Designing a minibinder against a cyclic diguanosine monophosphate-binding protein

The target is a cyclic diguanosine monophosphate-binding protein from Gammaproteobacteria.

Target sequence: MEDKRLFQRVLFSHDAKLIIAEQQWSTQILDLSLHGFLCTEPSLFPADTGDHVQLELKLGDEHIIKMNAIIAHVDKHMLGMKCHHIDLDSIAELKRLMQLNIANEELLNRDITQLAR

Starting binder sequence: SFFIVIFLGNTPESRLMSFLAAALVIAYYQGAESETIRLLIEFRQEFSQLLKSQEEFDKEKAREFVERKIREYKDEEVRKILRKLAEIIARQ

The two are predicted to dock like this:
């Protein structure tokens, strides 16, 4: 990864569901991009690196993001997910989410920059 | 350096929780110890529960909760994050 400006993520705290073979586990999404997402590992989560899972993120009744992902990392109580497939409606919703936050980020970015080493 | 797009809601609660999500992501990618990550996940869960228990955002209760947790945790990285959170609460 030679140009970090291409590494964009939406940071938010939101409940979501991970779905495997019609079973659901609750998780918390911490970041999300077209490349994948980071989330907390659910209790007794039955999957490991290389397994396929489906993300369902409901931001509202008509604002749903669905992504088929592959578990890339299981580490430190976190799951790192690589996007395998995301449909056009979900891509549009993700882009809408990114646009909603542009104007309000300055103060939080300053606070966050102070935490980066 | 890297660029992060941040989702901010319109409420104090969403701003505080977005800060915690960012702090957790940054700590994780910077190689924080597993215990530090566990404590941040734990704090986030407890703080979210506190915020949900309020009919309206109660700044003083939020500040008191964070300050108590700062005294309880020994992990300096967690304490640093919580001190910044307390500053953000004061601005609400």
């Amino acid at each position: 990864m030679e140009d970090k400006r291409l590494f964009q993520r939406v940071l938010f705290s939101h409940d979501a569901k991970l779905i495997i073979a019609e079973q659901q586990w609750s998780t918390q999404i911490l970041d999300l991009s077209l490349h994948g997402f980071l989330c907390t590992e659910p209790s007794l989560f039955p999957a490991d690196t290389g397994d396929h899972v489906q993300l369902e993120l409901k931001l509202g009744d008509e604002h749903i993001i669905k992504m088929n992902a592959i578990i890339a990392h299981v580490d430190k109580h976190m799951l790192g997910m690589k996007c395998h497939h995301i449909d056009l409606d979900s891509i549009a919703e993700l882009k809408r989410l990114m646009q909603l936050n542009i104007a309000n980020e300055e103060l939080l970015n300053r606070d966050i920059t102070q935490l980066a080493r | 350096s890297f660029f992060i797009v941040i989702f901010l809601g319109n409420t104090p609660e969403s701003r505080l929780m977005s800060f915690l999500a960012a702090a957790l992501v940054i700590a994780y990618y910077q190689g924080a110890e597993s215990e530090t990550i566990r404590l941040l996940i734990e704090f986030r869960q407890e703080f979210s529960q506190l915020l949900k228990s309020q009919e309206e955002f109660d700044k003083e209760k939020a500040r008191e909760f964070v300050e108590r947790k700062i005294r309880e945790y020994k992990d300096e990285e967690v304490r640093k994050i919580l001190r910044k959170l307390a500053e953000i609460i004061a601005r609400q």

All structures here are predicted, and every outcome comes from a computed assessment of the interface rather than from a measurement.

1. Q: The starting binder is the first template, meaning the best design so far. What do Phe3→His in its first strand and Ile26→Leu in its first helix do?

A: The mutant scores about level with the template, which stays. His3 rests against target Gln8 as the phenylalanine does, while Leu26 only grazes target Ile112, where the isoleucine packs. The pair seems tolerated but adds nothing.

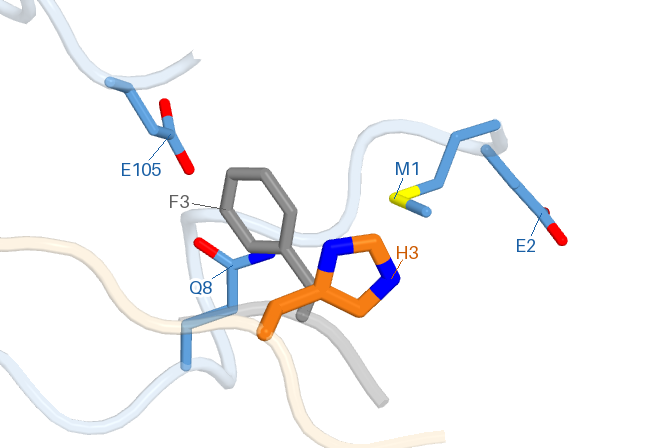
Phe3→His is shown with target Gln8 and Glu105, with the old side chain gray, the new one orange and target residues blue. Each close-up shows one of several predicted models, with close polar atoms joined by dashes; the description keeps to bonds found in a majority of the models.

2. Q: How does Lys84→His in the binder's fourth helix fare?

A: Predicted binding is essentially unchanged, so the template stays. Lys84 forms a salt bridge with target Asp111 and a hydrogen bond with Gln114, whereas histidine just leans on Gln114. New backbone hydrogen bonds from binder Ile4 to target Arg9 and Leu11 may offset the loss.

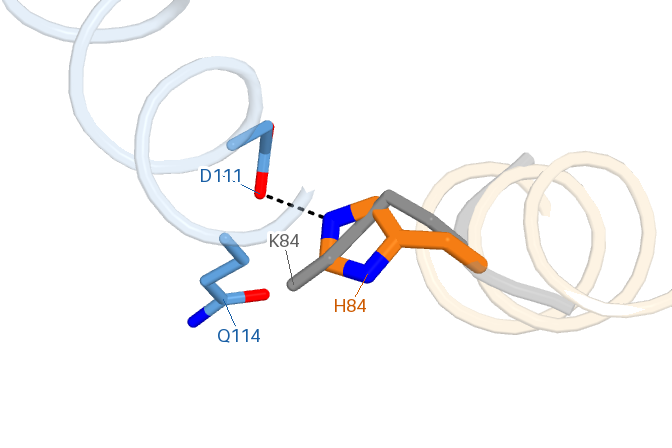
Lys84→His is shown with target Asp111 and Gln114.

3. Q: What happens with Ile4→Val in the binder's first strand?

A: The mutant is predicted to bind worse and is dropped. Ile4 packs against target Leu11. Valine is shorter by a methylene and may fill that space less well, but the mutant has no reliable modelled pose to confirm this.

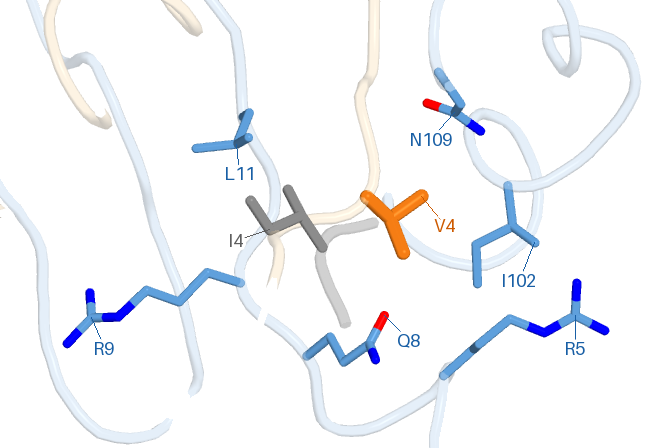
Ile4→Val is shown with target Gln8, Arg9 and Leu11.

4. Q: And Ala32→Glu, in the loop after the binder's first helix?

A: This change underperforms in silico and is not kept. The backbone of Ala32 hydrogen-bonds to target Lys76. A glutamate might seem a natural partner for that lysine, yet the complex cannot be placed with confidence, and the cause remains unclear.

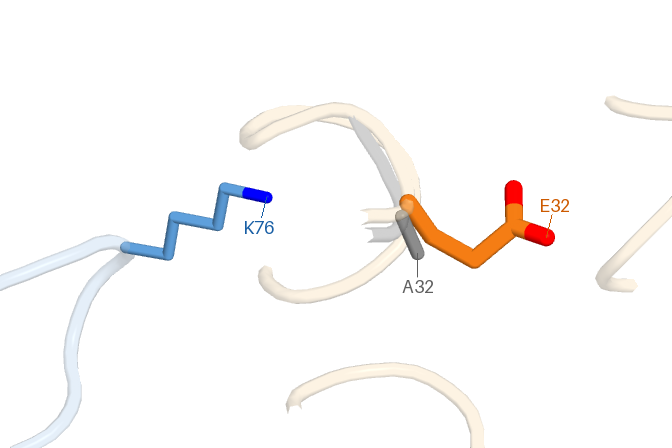
Ala32→Glu is shown with target Lys76.

5. Q: What comes of Ser48→Lys in the binder's second helix?

A: It is predicted to strengthen binding, and the mutant becomes the template. Serine makes no lasting contact with the target, while the long, positive lysine reaches target Asp15 to form a salt bridge, the likely source of the gain.

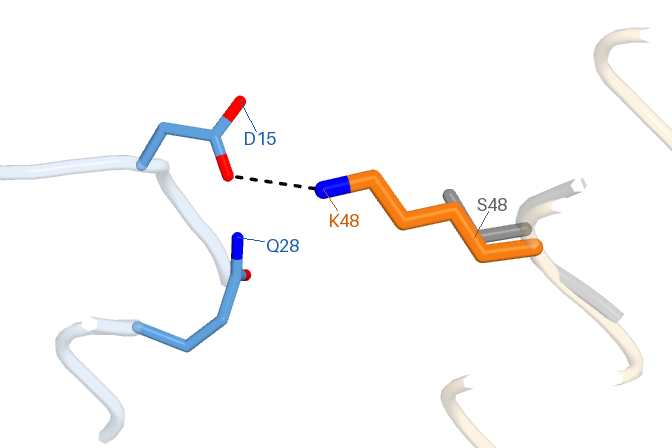
Ser48→Lys is shown with target Asp15 and Gln28.

6. Q: How do Phe3→Met in the binder's strand and Arg44→His in its second helix work together?

A: The mutant scores above the template and replaces it. Met3 keeps the phenylalanine's packing on target Leu11 but not on Arg9. His44 preserves the hydrogen bond to target Ser13 and packs on Gln28 instead of hydrogen-bonding to it. Neither change can be credited alone.

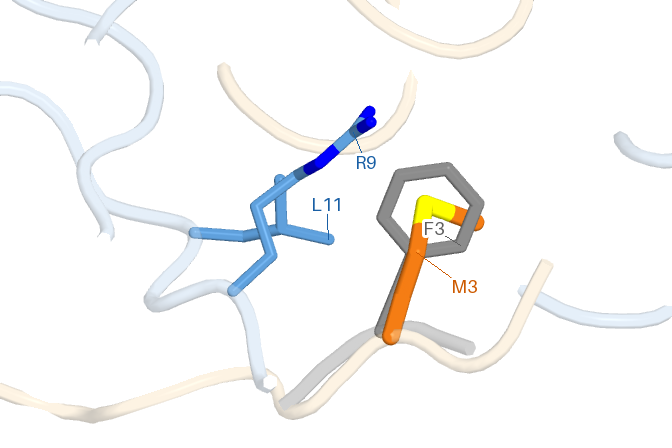
Phe3→Met is shown with target Arg9 and Leu11.

7. Q: What does Phe7→Leu do in the loop after the binder's strand?

A: The mutant is predicted to bind far better and is the new template. The ring lies against target Ile102 and Leu108, whereas leucine touches Glu105. Binder Phe2 gains a backbone hydrogen bond to target Arg9, and binder Ile6 meets target Phe12. The smaller side chain may let the strand settle more snugly.

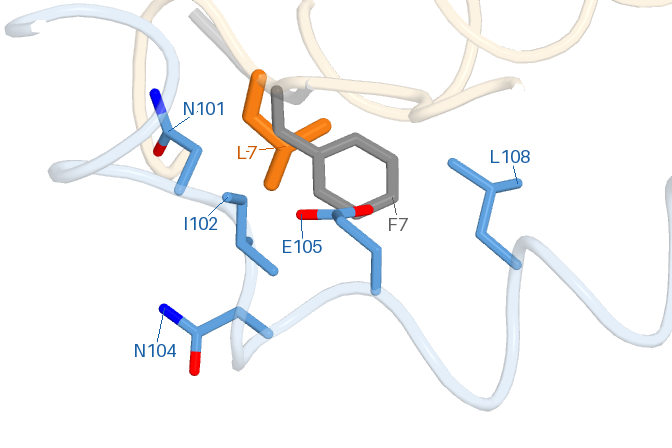
Phe7→Leu is shown with target Ile102, Glu105 and Leu108.

8. Q: What about Gln30→Met in the binder's first helix?

A: It scores below the template and is discarded. Glutamine packs on target Ala116, but methionine merely brushes Arg117. This spot at the end of the target chain may offer a greasy side chain little shelter.

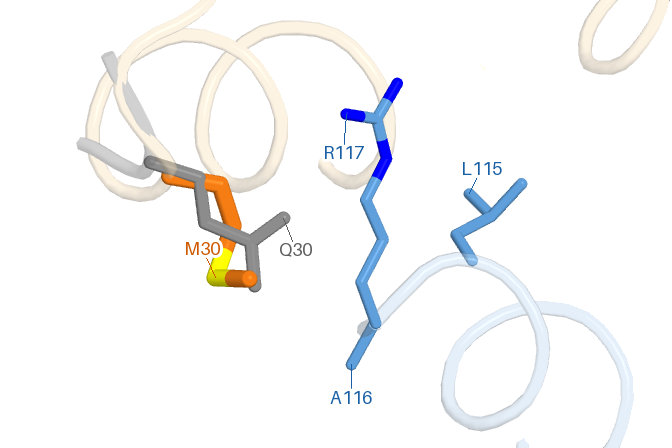
Gln30→Met is shown with target Ala116 and Arg117.

9. Q: What follows from Tyr28→Ile in the same binder helix?

A: Predicted binding weakens sharply, and the template stays. Tyrosine spans target Leu38, Lys76 and Met78, while isoleucine reaches only Met78. Binder Phe2 and Ile4 also lose their backbone hydrogen bonds to target Arg9. A short, branched side chain apparently cannot stand in for the broad ring.

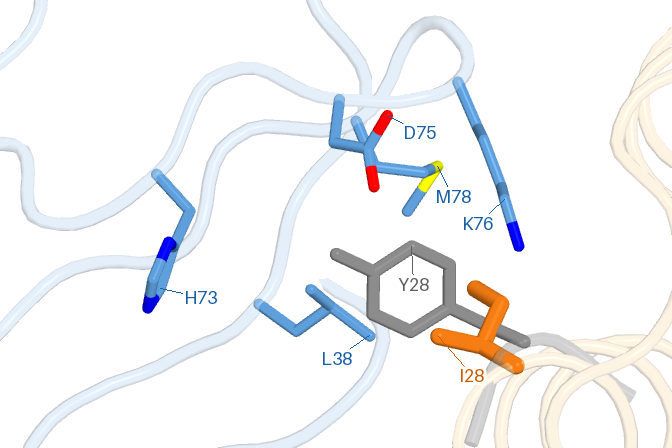
Tyr28→Ile is shown with target Leu38, Lys76 and Met78.

10. Q: How does the binder respond to Arg15→Lys and Tyr29→Glu, both in its first helix?

A: The mutant outperforms the template in silico, and both changes carry forward. Arg15 hardly touches target Leu108, whereas Lys15 packs on it and pairs with Glu105. Glu29 trades the tyrosine's packing on target Arg9 and Leu38 for a salt bridge with Arg9, although it sits near the like-charged Asp31. Either new charge pair, or both, could explain the gain.

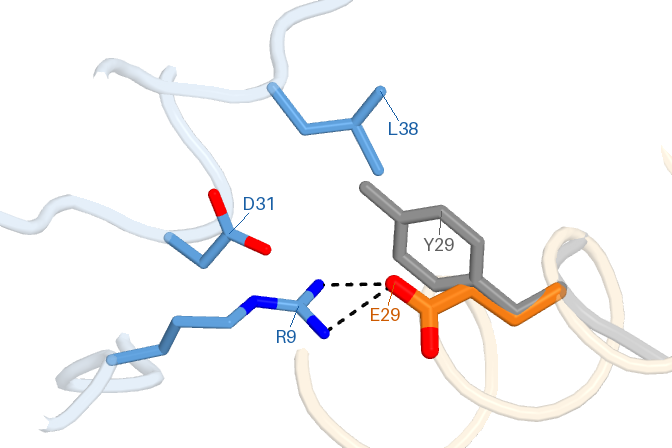
Tyr29→Glu is shown with target Arg9, Asp31 and Leu38.

11. Q: What is the effect of the binder changes Tyr28→Trp and Glu29→Arg?

A: The mutant is predicted to bind far worse and is set aside. Trp28 holds on to target Leu38 and Met78 and hydrogen-bonds to Asp75, but leaves Lys76. Arg29 pairs with target Asp31 while bringing its positive charge close to Arg9. Binder Val5 also loses its hold on target Ile102. Bulk, reversed charge or both may be responsible.

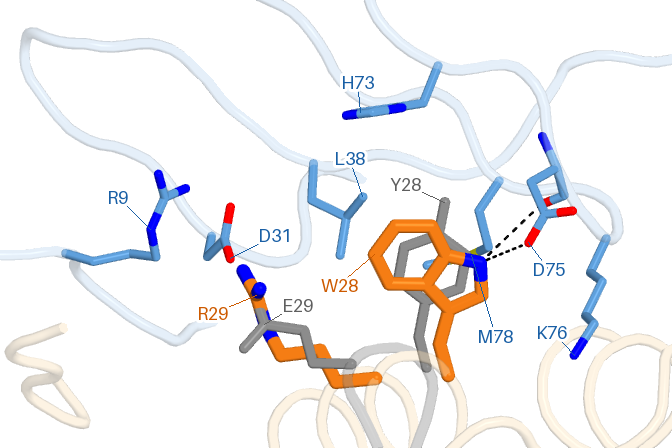
Tyr28→Trp and Glu29→Arg are shown with target Arg9, Asp31, Leu38, Asp75 and Met78.

12. Q: How does Lys48→Tyr in the binder's second helix compare?

A: It scores far below the template, so lysine stays. Tyrosine hydrogen-bonds to target Asp15 and packs on Gln28, but the salt bridge is gone, as are the backbone bonds from binder Val5 and Leu7 to target Ile102 and Leu100. Since serine also trails lysine here, the positive charge probably matters.

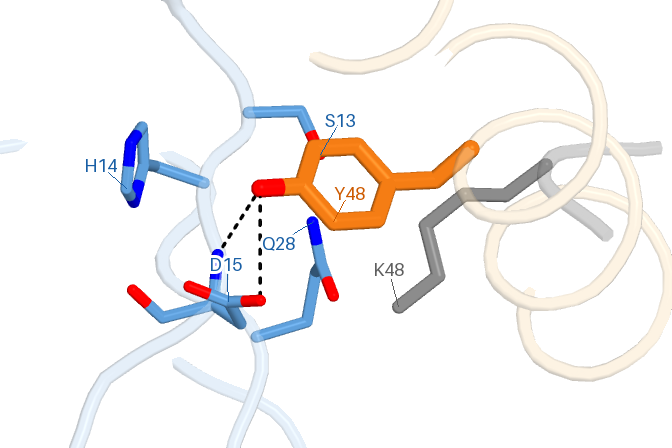
Lys48→Tyr is shown with target Asp15 and Gln28.

13. Q: What does Leu7→Glu do in the loop after the binder's strand?

A: The change is predicted to weaken binding and is not adopted. In the current template, Leu7 packs on target Ile102 and makes a backbone hydrogen bond with Leu100. Glutamate only skims Asn101 and Asn104. Together with the phenylalanine result, this suggests a site that prefers a medium-sized hydrophobic residue.

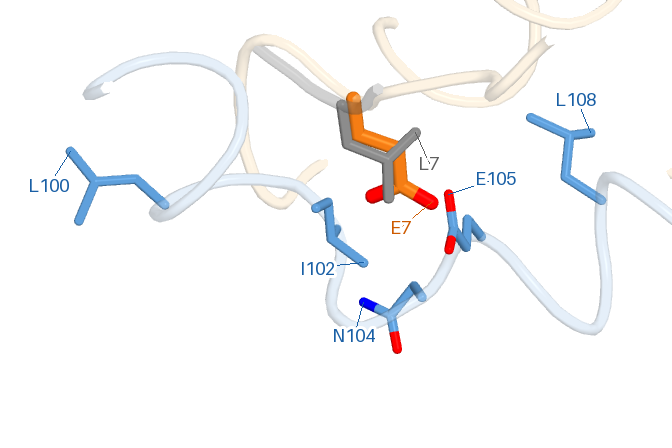
Leu7→Glu is shown with target Leu100, Ile102 and Asn104.

14. Q: Where does Ala21→Thr in the binder's first helix lead?

A: The mutant performs about the same in silico, and alanine is retained. Threonine keeps the packing on target Phe12 and Ser13, adds Leu30 and hydrogen-bonds to Ser13. However, binder Leu8 slips off target His14 and Leu59, so gains and losses may cancel.

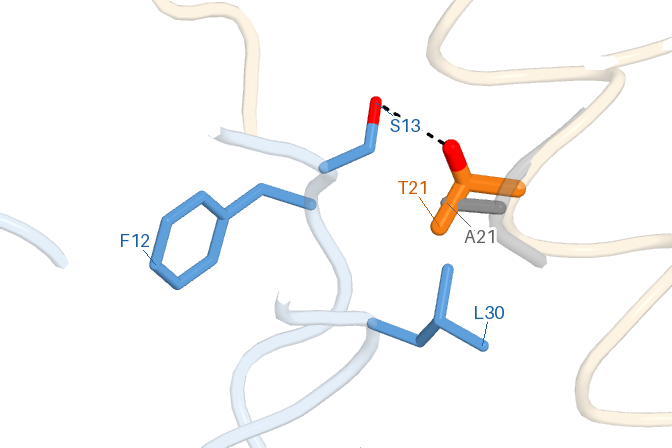
Ala21→Thr is shown with target Phe12, Ser13 and Leu30.

15. Q: What results from Leu24→Ile and Tyr28→Glu in that binder helix?

A: The mutant underperforms badly in silico and is dropped. In the template, Leu24 packs on target Leu30, and Tyr28 covers Leu38, Lys76 and Met78. The mutant has no trustworthy pose. Putting a charge on a largely hydrophobic patch is a plausible cause, though the change at position 24 may contribute.

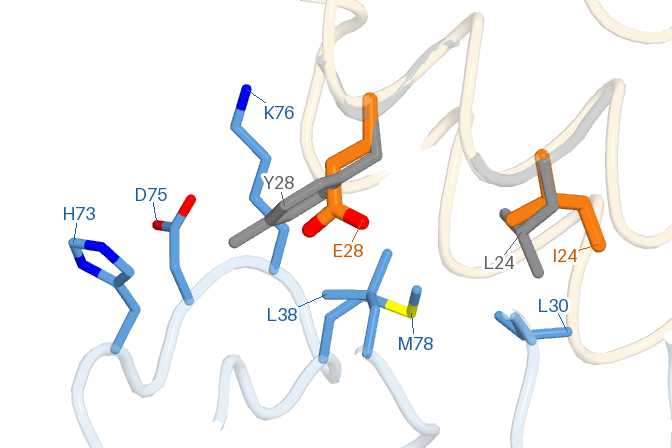
Tyr28→Glu and Leu24→Ile are shown, with the mutant laid onto the earlier design's pose, near target Leu30, Leu38, Lys76 and Met78.

16. Q: How do Leu8→Ala and Gly31→His, both in binder loops, fare?

A: The mutant is predicted to bind worse, and the template stays. Leu8 packs on target Phe12, His14 and Leu59, whereas alanine barely reaches Asn101. Position 31 only grazes target Lys76 either way. The strand also loses its backbone bonds to target Arg9. Lost leucine packing is the likelier cause, but the changes are not tested separately.

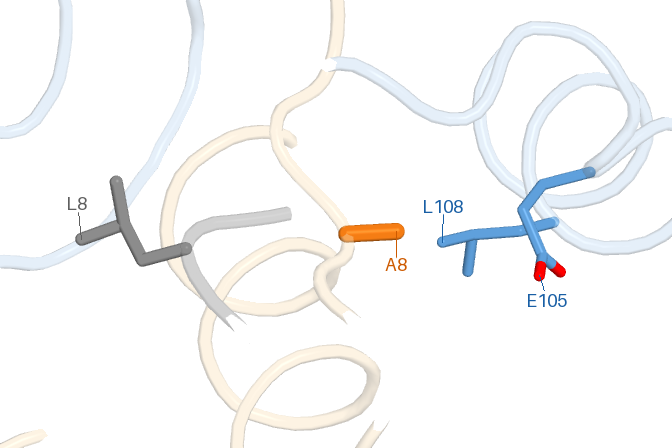
Leu8→Ala is shown, with the old binder laid onto the new pose, near target Glu105 and Leu108.

The best design overall is mutant 10, which carries Phe3→Met, Phe7→Leu, Arg15→Lys, Tyr29→Glu, Arg44→His and Ser48→Lys. It is predicted to bind far better than the starting binder, with a confidently modelled interface.

Final binder sequence: SFMIVILLGNTPESKLMSFLAAALVIAYEQGAESETIRLLIEFHQEFKQLLKSQEEFDKEKAREFVERKIREYKDEEVRKILRKLAEIIARQ

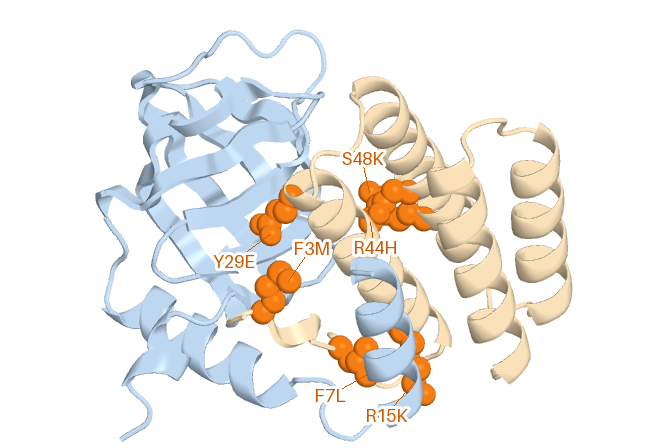
The whole final complex is shown with the target pale blue, the binder pale orange and the side chains that differ from the start as orange spheres.

The predictions favor a binder whose first strand and adjoining loops pair, backbone to backbone, with target Arg9 and Leu11 on one side and Leu100 and Ile102 on the other. They favor hydrophobic side chains along that stretch, notably isoleucine at binder position 4, leucine at 7 and probably leucine at 8. In the first helix, Tyr28 over target Leu38, Lys76 and Met78 looks central, as every mutant replacing it scores far lower.

Around this core, the predictions favor complementary charges, most clearly binder Lys48 against target Asp15. Binder Lys15 facing target Glu105 and binder Glu29 facing target Arg9 are supported only as a pair, as are binder Met3 and His44. Binder positions 21 and 84 appear more forgiving.

In the binder, the predictions argue against valine at 4, phenylalanine or glutamate at 7, isoleucine at 28, methionine at 30, glutamate at 32 and tyrosine at 48. They also disfavor Trp28 combined with Arg29, and Glu28 combined with Ile24. A new local contact does not seem worth having if it comes with looser strand pairing.